An arginine on one of the target's helices sits at the heart of this site, with two leucines just beyond it and a glycine-bearing loop nearby. The target is a DUF6471 domain-containing protein from Neisseria lactamica, possibly just one domain of it, and the binder is an antibody Fv. All structures and binding effects described here come from computation, not from experiment.

Target sequence: MNKEVQQAWRDKAKGIVKSEMALRNMGYAELAERLKLLGIDENPPNLSNKICRGAFGADFMLQVLTAIGCERVHLK

Starting binder: VH: QVQLKESGPGLVAPSQSLSITCTVSGFSLTSYTINWIRQPPGKGLEWLGMILSSGTTYYNSALKSRLSITKDNSKSQVFLKMNSLQTDDTARYYCARDGTGLLELLAFVYWGQGTLVTVSA VL: DIQMTQTTSSLSASLGDRVTISCRASHDIKNFLNWYQQKPDGTLKLLIYYASNLHSGVPSRFSGSGSGTDYSLTISNLEQEDVATYFCQQMLSLPLTFGGGTKLEIK

A model of the two together, with the target as the first chain:
Amino acid sequence: MNKEVQQAWRDKAKGIVKSEMALRNMGYAELAERLKLLGIDENPPNLSNKICRGAFGADFMLQVLTAIGCERVHLK
Amino acid sequence: QVQLKESGPGLVAPSQSLSITCTVSGFSLTSYTINWIRQPPGKGLEWLGMILSSGTTYYNSALKSRLSITKDNSKSQVFLKMNSLQTDDTARYYCARDGTGLLELLAFVYWGQGTLVTVSA
Amino acid sequence: DIQMTQTTSSLSASLGDRVTISCRASHDIKNFLNWYQQKPDGTLKLLIYYASNLHSGVPSRFSGSGSGTDYSLTISNLEQEDVATYFCQQMLSLPLTFGGGTKLEIK
């Protein structure tokens, strides 16, 4: 896969997650605590790194969106 | 059909330990979180702790030193133990399960009927 | 810890009335707020989750609203079966905490 195309999609995935967190004033420490309630054990530095790379799986994206209370995502 | 039922000792002396069993049916303890909540007579609700599907536990920090929550997945039972009982631990004790929808995973969707525990000399 | 306050401890209303029960959080709880009904026999059920979502099987005369620190449960067309105590509960952070309850009676 072309590295530039892959990076562009990772940036989009990162952007969606970060924008939804920002709308809710949700930081990584608070996100980590909420993920624990869903049975997911991540520390804030690891969450930040994983989200900022944008290379996370769809399951992780769903876990984060659920933890912050996001029901809908606009792809446009 | 999802059901939860608490079974406890009824009357307990001060300084003794409380043991309550939550027996569940209609679902697997490997898939859902069970919470413990209590209500002193005529008062409000207090969350005590939870046990996740994984077996991980979280406790109300005010009570953490006295609480233990365990489960037996094969018997469909969750156990609450509380040490060093005092009279103000007199309450109705409930177990409750979370929901299946994305935003219901952190709500108490199914409740047991509760069991009254009286702590009296 | 996040404290939840229901300043009205009891409320009396007539059949058919529209009733609003208030709940205030000590911190912004970001809509992580649930409402429960406790009948006089002590049985509890979920009414509203995530501030405004009606739980399955709950009559549509119940609705939830609010954001930030201020939340409300509204009952339209009050019925005799609505005699109960209503509790709000935050689910943003541990420990999970409840409001003190609002007892609703029919006069």
């Amino acid at each position: 896969m072309n590295k530039e195309v892959q990076q562009a999609w990772r940036d989009k995935a990162k952007g969606i997650v970060k924008s939804e967190m920002a709308l809710r004033n949700m930081g990584y420490a608070e996100l980590a605590e909420r993920l624990k309630l869903l049975g997911i054990d991540e520390n804030p530095p690891n969450l930040s790194n994983k989200i900022c790379r944008g290379a996370f799986g769809a399951d992780f994206m769903l876990q984060v969106l659920t933890a912050i209370g996001c029901e809908r995502v606009h792809l446009k | 059909q999802v059901q939860l039922k608490e079974s406890g000792p009824g009357l307990v002396a001060p300084s003794q330990s409380l043991s309550i069993t939550c027996t569940v049916s209609g679902f697997s303890l490997t898939s859902y979180t069970i919470n413990w909540i209590r209500q002193p007579p005529g008062k409000g609700l207090e969350w005590l702790g939870m046990i996740l599907s994984s077996g991980t536990t979280y406790y109300n920090s005010a009570l953490k030193s006295r609480l233990s929550i365990t489960k037996d997945n094969s018997k469909s039972q969750v156990f609450l133990k509380m040490n060093s009982l005092q009279t103000d631990d007199t309450a109705r004790y409930y177990c409750a399960r979370d929901g299946t929808g994305l935003l219901e995973l952190l709500a108490f969707v199914y409740w047991g009927q509760g069991t009254l525990v009286t702590v009296s000399a | 810890d996040i404290q939840m306050t229901q300043t009205t401890s009891s409320l009396s209303a007539s059949l058919g009335d529209r009733v609003t029960i208030s709940c205030r959080a000590s911190h912004d709880i970001k809509n992580f707020l649930n409402w429960y009904q406790q009948k006089p026999d002590g049985t509890l059920k979920l009414l509203i989750y995530y501030a405004s979502n009606l739980h399955s099987g709950v009559p549509s005369r119940f609705s939830g609203s609010g954001s930030g620190t201020d939340y409300s449960l509204t009952i339209s067309n009050l019925e005799q079966e609505d005699v109960a105590t209503y509790f709000c509960q935050q689910m943003l952070s541990l420990p999970l905490t409840f409001g003190g309850g609002t007892k609703l009676e029919i006069k």

Binder residues carry H: for the heavy chain or L: for the light chain, and target residues have no prefix. Numbering runs sequentially along each chain and follows no antibody scheme.

In the starting design, which is the first running best, the arginine, Arg34, hydrogen-bonds to the backbone of L:Met91 and L:Leu92. L:Phe32 rests against Arg34, Ile68 and Gly69, while H:Met50, H:Leu105, H:Leu106 and L:Leu94 together cover Leu37 and Leu38.

What does L:L92R do in CDR-L3? Predicted binding stays about the same, so the running best stands. The arginine keeps the leucine's backbone hydrogen bond to Arg34 and adds a salt bridge to Glu30. Elsewhere, a few packing contacts appear and H:Leu106 loses Leu38. An exposed salt bridge often gains little, since both charges give up water to form it.

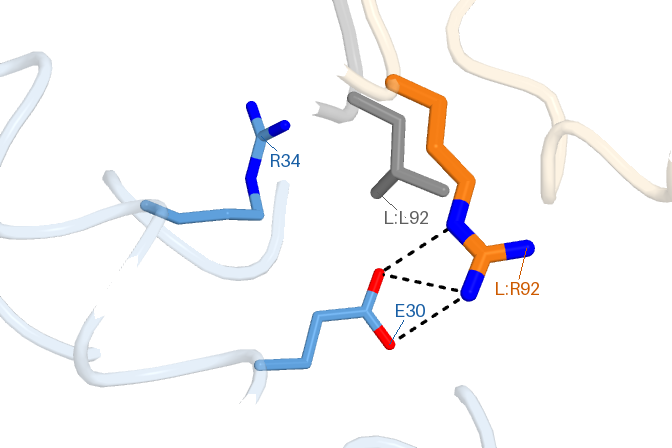
L:L92R beside Glu30 and Arg34, with the old side chain gray, the new one orange and target residues blue. Throughout, dashed lines are the polar contacts of just the one model drawn; a bond that most other predictions lack is treated as absent in the text.

How does H:G101N/H:L105P/L:K30R/L:M91Q fare? This mutant is predicted to bind more weakly and is dropped. Before the change, H:Gly101 has no stable contact, H:Leu105 lies against Leu38, L:Lys30 bonds to Glu30 and the Asn25 backbone, and L:Met91 bonds to Arg34. The mutant cannot be placed reliably on the target, so its contacts are unknown and no single substitution can be blamed.

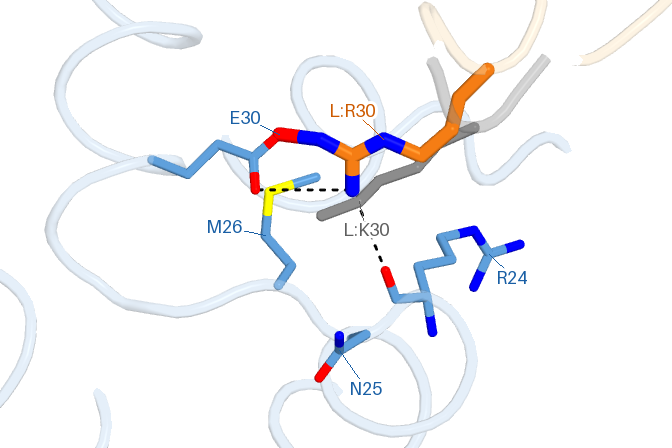
L:K30R, one of the four substitutions, with Arg24, Asn25, Met26 and Glu30.

What happens with L:K30H in CDR-L1? The prediction is essentially unchanged, and the lysine stays. Histidine gives up the Glu30 salt bridge and the Asn25 hydrogen bond, but bonds to the Arg24 backbone and leans on Asn25 and Met26. Some packing is gained elsewhere, while L:Tyr50 loses its bond to Gly69. The salt bridge appears replaceable.

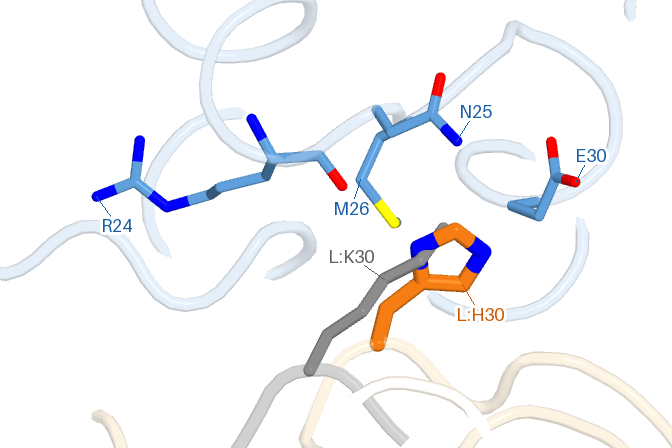
L:K30H with Arg24, Asn25, Met26 and Glu30.

And L:K30M, at the same position? Weaker binding is predicted, and the mutant is set aside. Methionine lies against Asn25, Met26 and Glu30 but makes neither of the lysine's polar contacts. Lysine and histidine can both donate a hydrogen bond to the target backbone, which suggests that a donor matters more here than packing does.

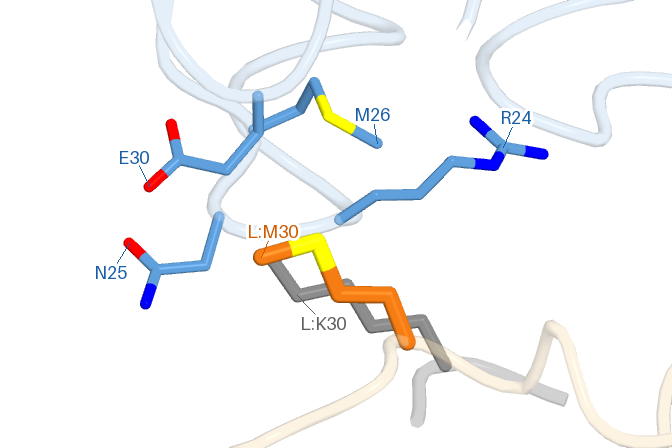
L:K30M with Arg24, Asn25, Met26 and Glu30.

What comes of L:F32E, also in CDR-L1? It is predicted to bind far more weakly and is discarded. The phenylalanine ring spans Arg34, Ile68 and Gly69, whereas the glutamate mutant has no dependable modelled position. Although glutamate could in principle pair with arginine, losing the broad nonpolar ring and burying a charge probably costs more.

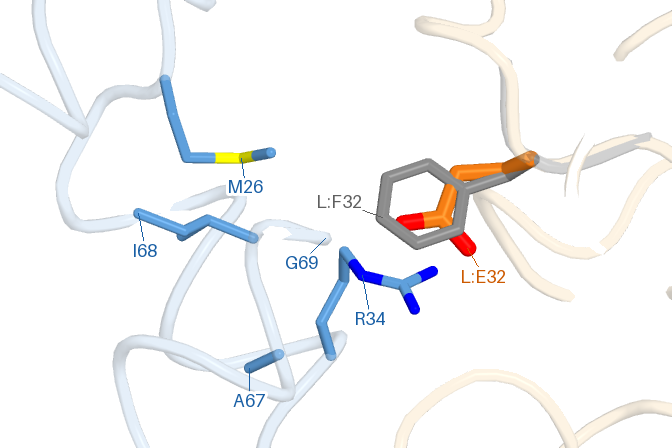
L:F32E, laid onto the earlier design's pose, with Met26, Arg34, Ala67, Ile68 and Gly69.

How does L:S93R in CDR-L3 compare? The mutant is predicted to bind more tightly and becomes the running best. Serine has no lasting contact with the target, and arginine only grazes Arg34, so the contacts do not explain the gain. A longer-range attraction to Glu30 and Glu33 is one possibility.

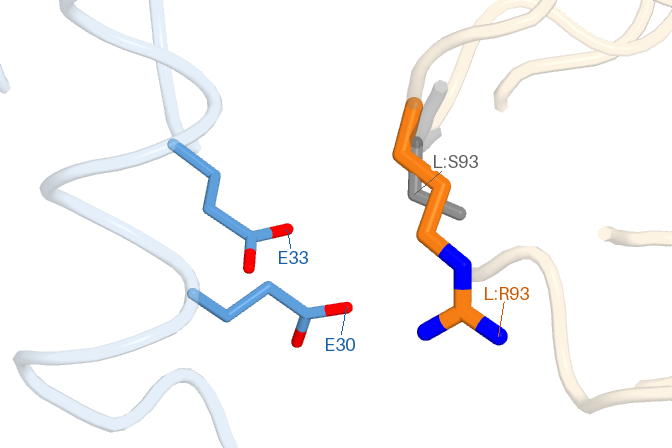
L:S93R with Glu30 and Glu33.

What is the effect of L:F32H? Binding is predicted to be much weaker, so phenylalanine remains. The model again fails to settle on a convincing complex. Histidine is aromatic, but its smaller, more polar ring may be a poor cover for Arg34, Ile68 and Gly69.

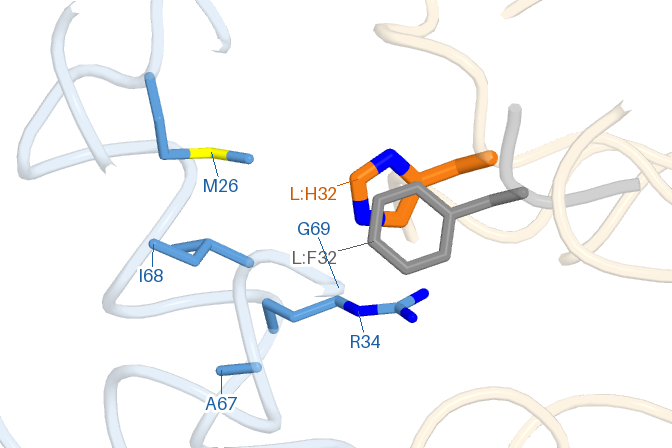
L:F32H with Met26, Arg34, Ala67, Ile68 and Gly69.

What about H:L52Q in CDR-H2? Tighter binding is predicted, and the substitution joins L:S93R in the running best. Leucine only brushes Lys36, Leu37 and Gly39. Glutamine hydrogen-bonds to the Lys36 backbone and sits against Gly39, and H:Tyr58 gains a hydrogen bond to Asp41. Backbone carbonyls are often left free where a helix ends, which plausibly suits an amide better than a hydrocarbon.

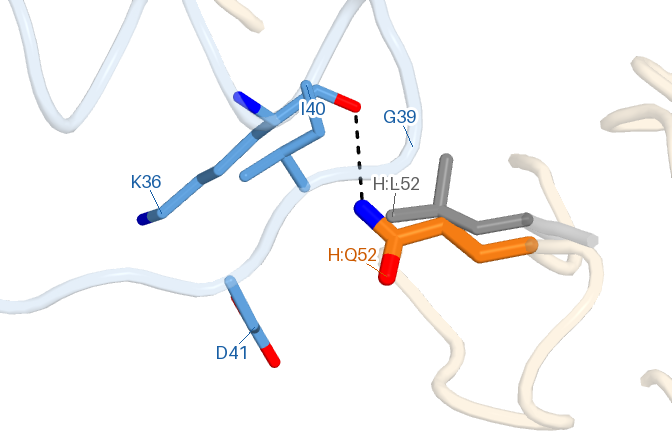
H:L52Q, with the old binder laid onto the new pose, beside Lys36, Gly39, Ile40 and Asp41.

Where does L:F32Y lead? This mutant is predicted to bind far more weakly and is not kept. Tyrosine stays against Arg34 and hydrogen-bonds to the backbone of Ala67 and Gly69, but phenylalanine's packing on Ile68 and Gly69 is gone. L:Lys30 also loses its bonds to Arg24 and Asn25, and L:Asn53 its bond to Glu71. Making room for the hydroxyl seems to disturb more than its new bonds repay.

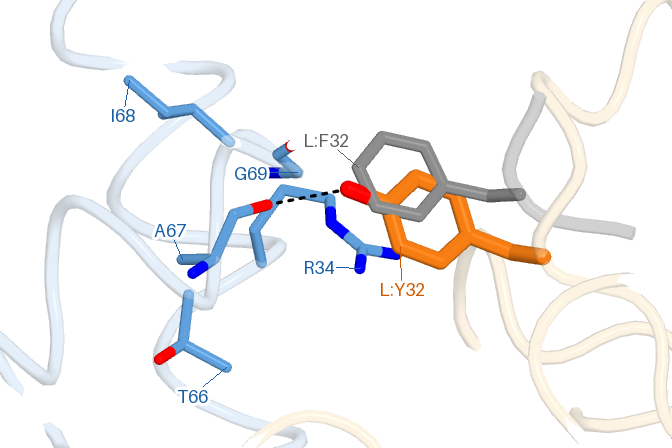
L:F32Y with Arg34, Thr66, Ala67, Ile68 and Gly69.

What does H:L102E do in CDR-H3? Predicted binding becomes much weaker, and the running best is unchanged. Leucine lightly touches Leu62 and Thr66, and glutamate finds no regular partner. H:Gln52 gains a bond to the Leu37 backbone but leaves Gly39, and the bonds from H:Tyr58 to Asp41 and L:Lys30 to Arg24 disappear. So slight a local contact hardly explains the drop, though an unpaired charge may shift the loop or the whole binder.

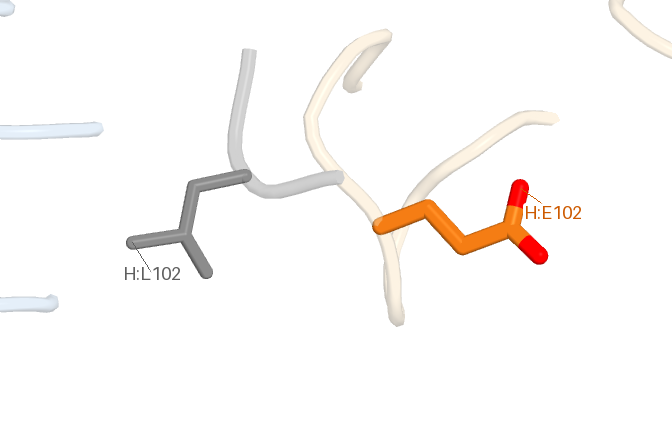
H:L102E, with the old binder laid onto the new pose and no target residue near enough to draw.

How does H:L106F, further along that loop, turn out? It is predicted to bind about as well as the running best, which keeps its leucine. Phenylalanine retains Leu37, Leu38 and Thr66 and also reaches Arg34 and Ala67. Among other gains, L:Arg93 forms a salt bridge with Glu30, but L:Tyr50 loses its hold on Gly69 and Glu71. The gains and losses appear to cancel.

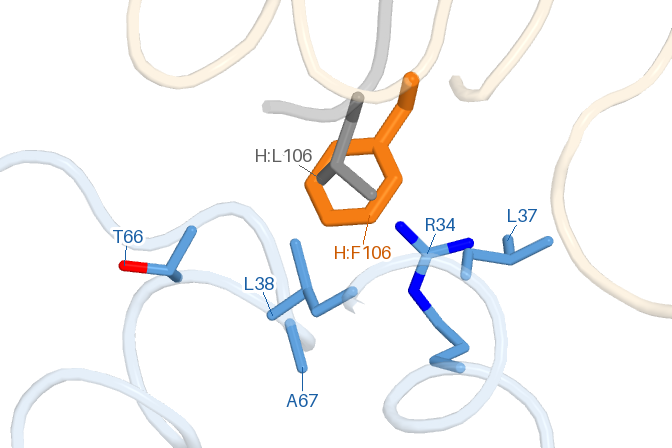
H:L106F with Arg34, Leu37, Leu38, Thr66 and Ala67.

What follows from L:N53I in CDR-L2? There is no clear change in predicted binding, and asparagine is retained. Its hydrogen bond to Glu71 gives way to a glancing contact from isoleucine. That bond probably contributes little, perhaps because water can stand in for it.

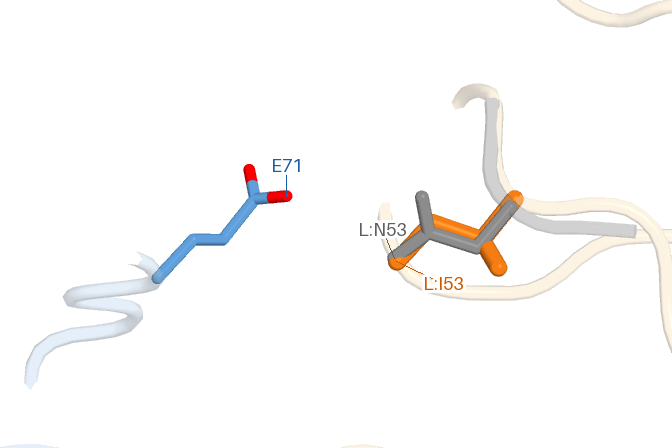
L:N53I with Glu71.

How does L:F32I perform? Far weaker binding is predicted, and the mutant is dropped. Isoleucine touches Arg34 but misses Ile68 and Gly69. Packing shifts elsewhere, and the hydrogen bonds from L:Lys30 to Arg24 and L:Tyr50 to Gly69 are lost. Being nonpolar seems insufficient here without the reach of a flat ring.

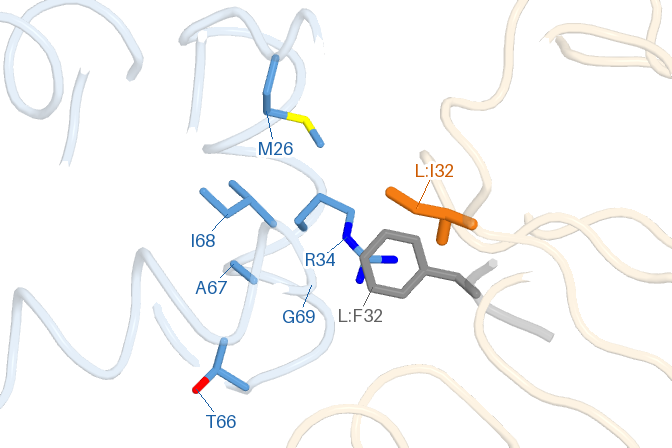
L:F32I with Met26, Arg34, Thr66, Ala67, Ile68 and Gly69.

What results from H:D98G/H:L103F/H:L105M/L:L92Y? The mutant is predicted to bind more tightly, and all four substitutions enter the running best. Neither aspartate nor glycine at H:98 holds a contact with the target. H:Phe103 adds Gly69 to the leucine's contact with Glu71, and H:Met105 takes over the packing on Leu38. L:Tyr92 keeps the backbone bond to Arg34, lies against Arg34 and Glu30, and hydrogen-bonds to Glu30. Meanwhile, L:Lys30 lets go of Asn25 and Glu30, and L:Asn53 of Glu71. The two new rings offer a plausible explanation, but no substitution can be credited alone.

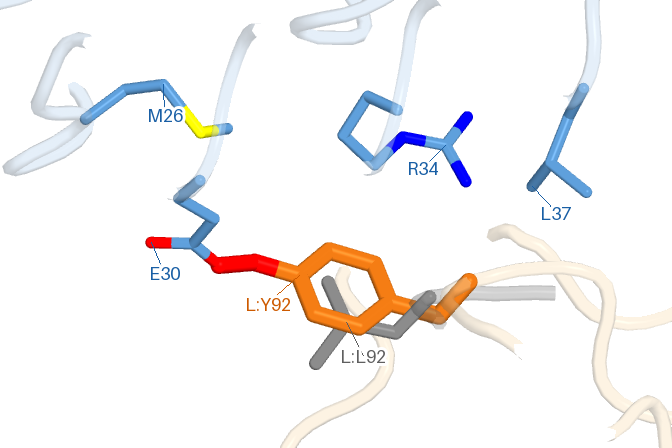
L:L92Y, one of the four substitutions, with Met26, Glu30, Arg34 and Leu37.

What happens with H:L106P in CDR-H3? It is predicted to bind much more weakly, so leucine stays. Proline keeps Leu38 but loses Leu37, and both H:Phe103 and H:Met105 lose their packing on the target. L:Lys30 regains Asn25 and Glu30 without making up the difference. Since phenylalanine is tolerated here, the likely trouble is that proline is short and constrains the backbone, pulling its neighbors out of place.

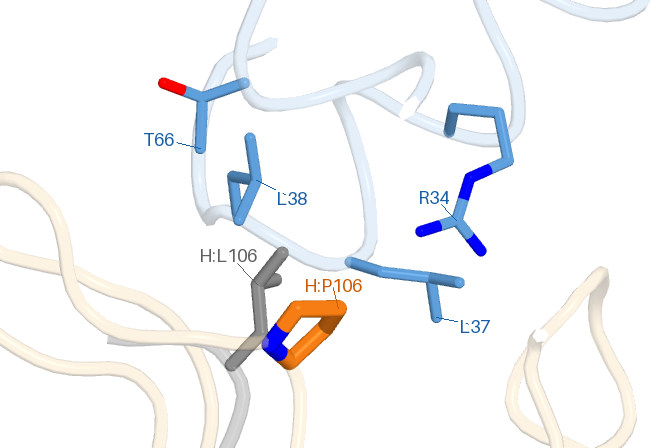
H:L106P with Arg34, Leu37, Leu38 and Thr66.

The best design overall carries H:L52Q/H:D98G/H:L103F/H:L105M/L:L92Y/L:S93R. It is predicted to bind far more tightly than the starting design, and its interface is modelled with confidence.

Final binder: VH: QVQLKESGPGLVAPSQSLSITCTVSGFSLTSYTINWIRQPPGKGLEWLGMIQSSGTTYYNSALKSRLSITKDNSKSQVFLKMNSLQTDDTARYYCARGGTGLFEMLAFVYWGQGTLVTVSA VL: DIQMTQTTSSLSASLGDRVTISCRASHDIKNFLNWYQQKPDGTLKLLIYYASNLHSGVPSRFSGSGSGTDYSLTISNLEQEDVATYFCQQMYRLPLTFGGGTKLEIK

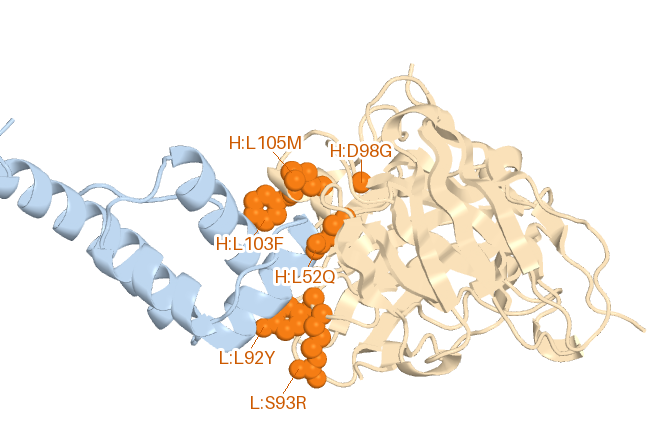
The whole final complex, with the target pale blue, the binder pale orange and side chains that differ from the start as orange spheres.

For this target, the predictions favor a binder built around Arg34, the Leu37 and Leu38 patch, and the Gly69 loop. They most clearly favor phenylalanine at L:32, bridging Arg34, Ile68 and Gly69, backed by main-chain hydrogen bonds from L:91 and L:92 to Arg34 and by L:Tyr50 on Gly69. The leucine patch suits sizeable nonpolar side chains at H:105, H:106 and L:94, with leucine or phenylalanine serving at H:106.

At the edges, the predictions favor hydrogen-bond donors that reach the target backbone: glutamine at H:52 and lysine or histidine at L:30. Arginine is preferred to serine at L:93, while the rings at L:92 and H:103 are supported only as part of a group. Side-chain bonds to Glu30 or Glu71 seem to count for little alone. The changes to avoid are glutamate, histidine, tyrosine or isoleucine at L:32, methionine at L:30, glutamate at H:102 and proline at H:106.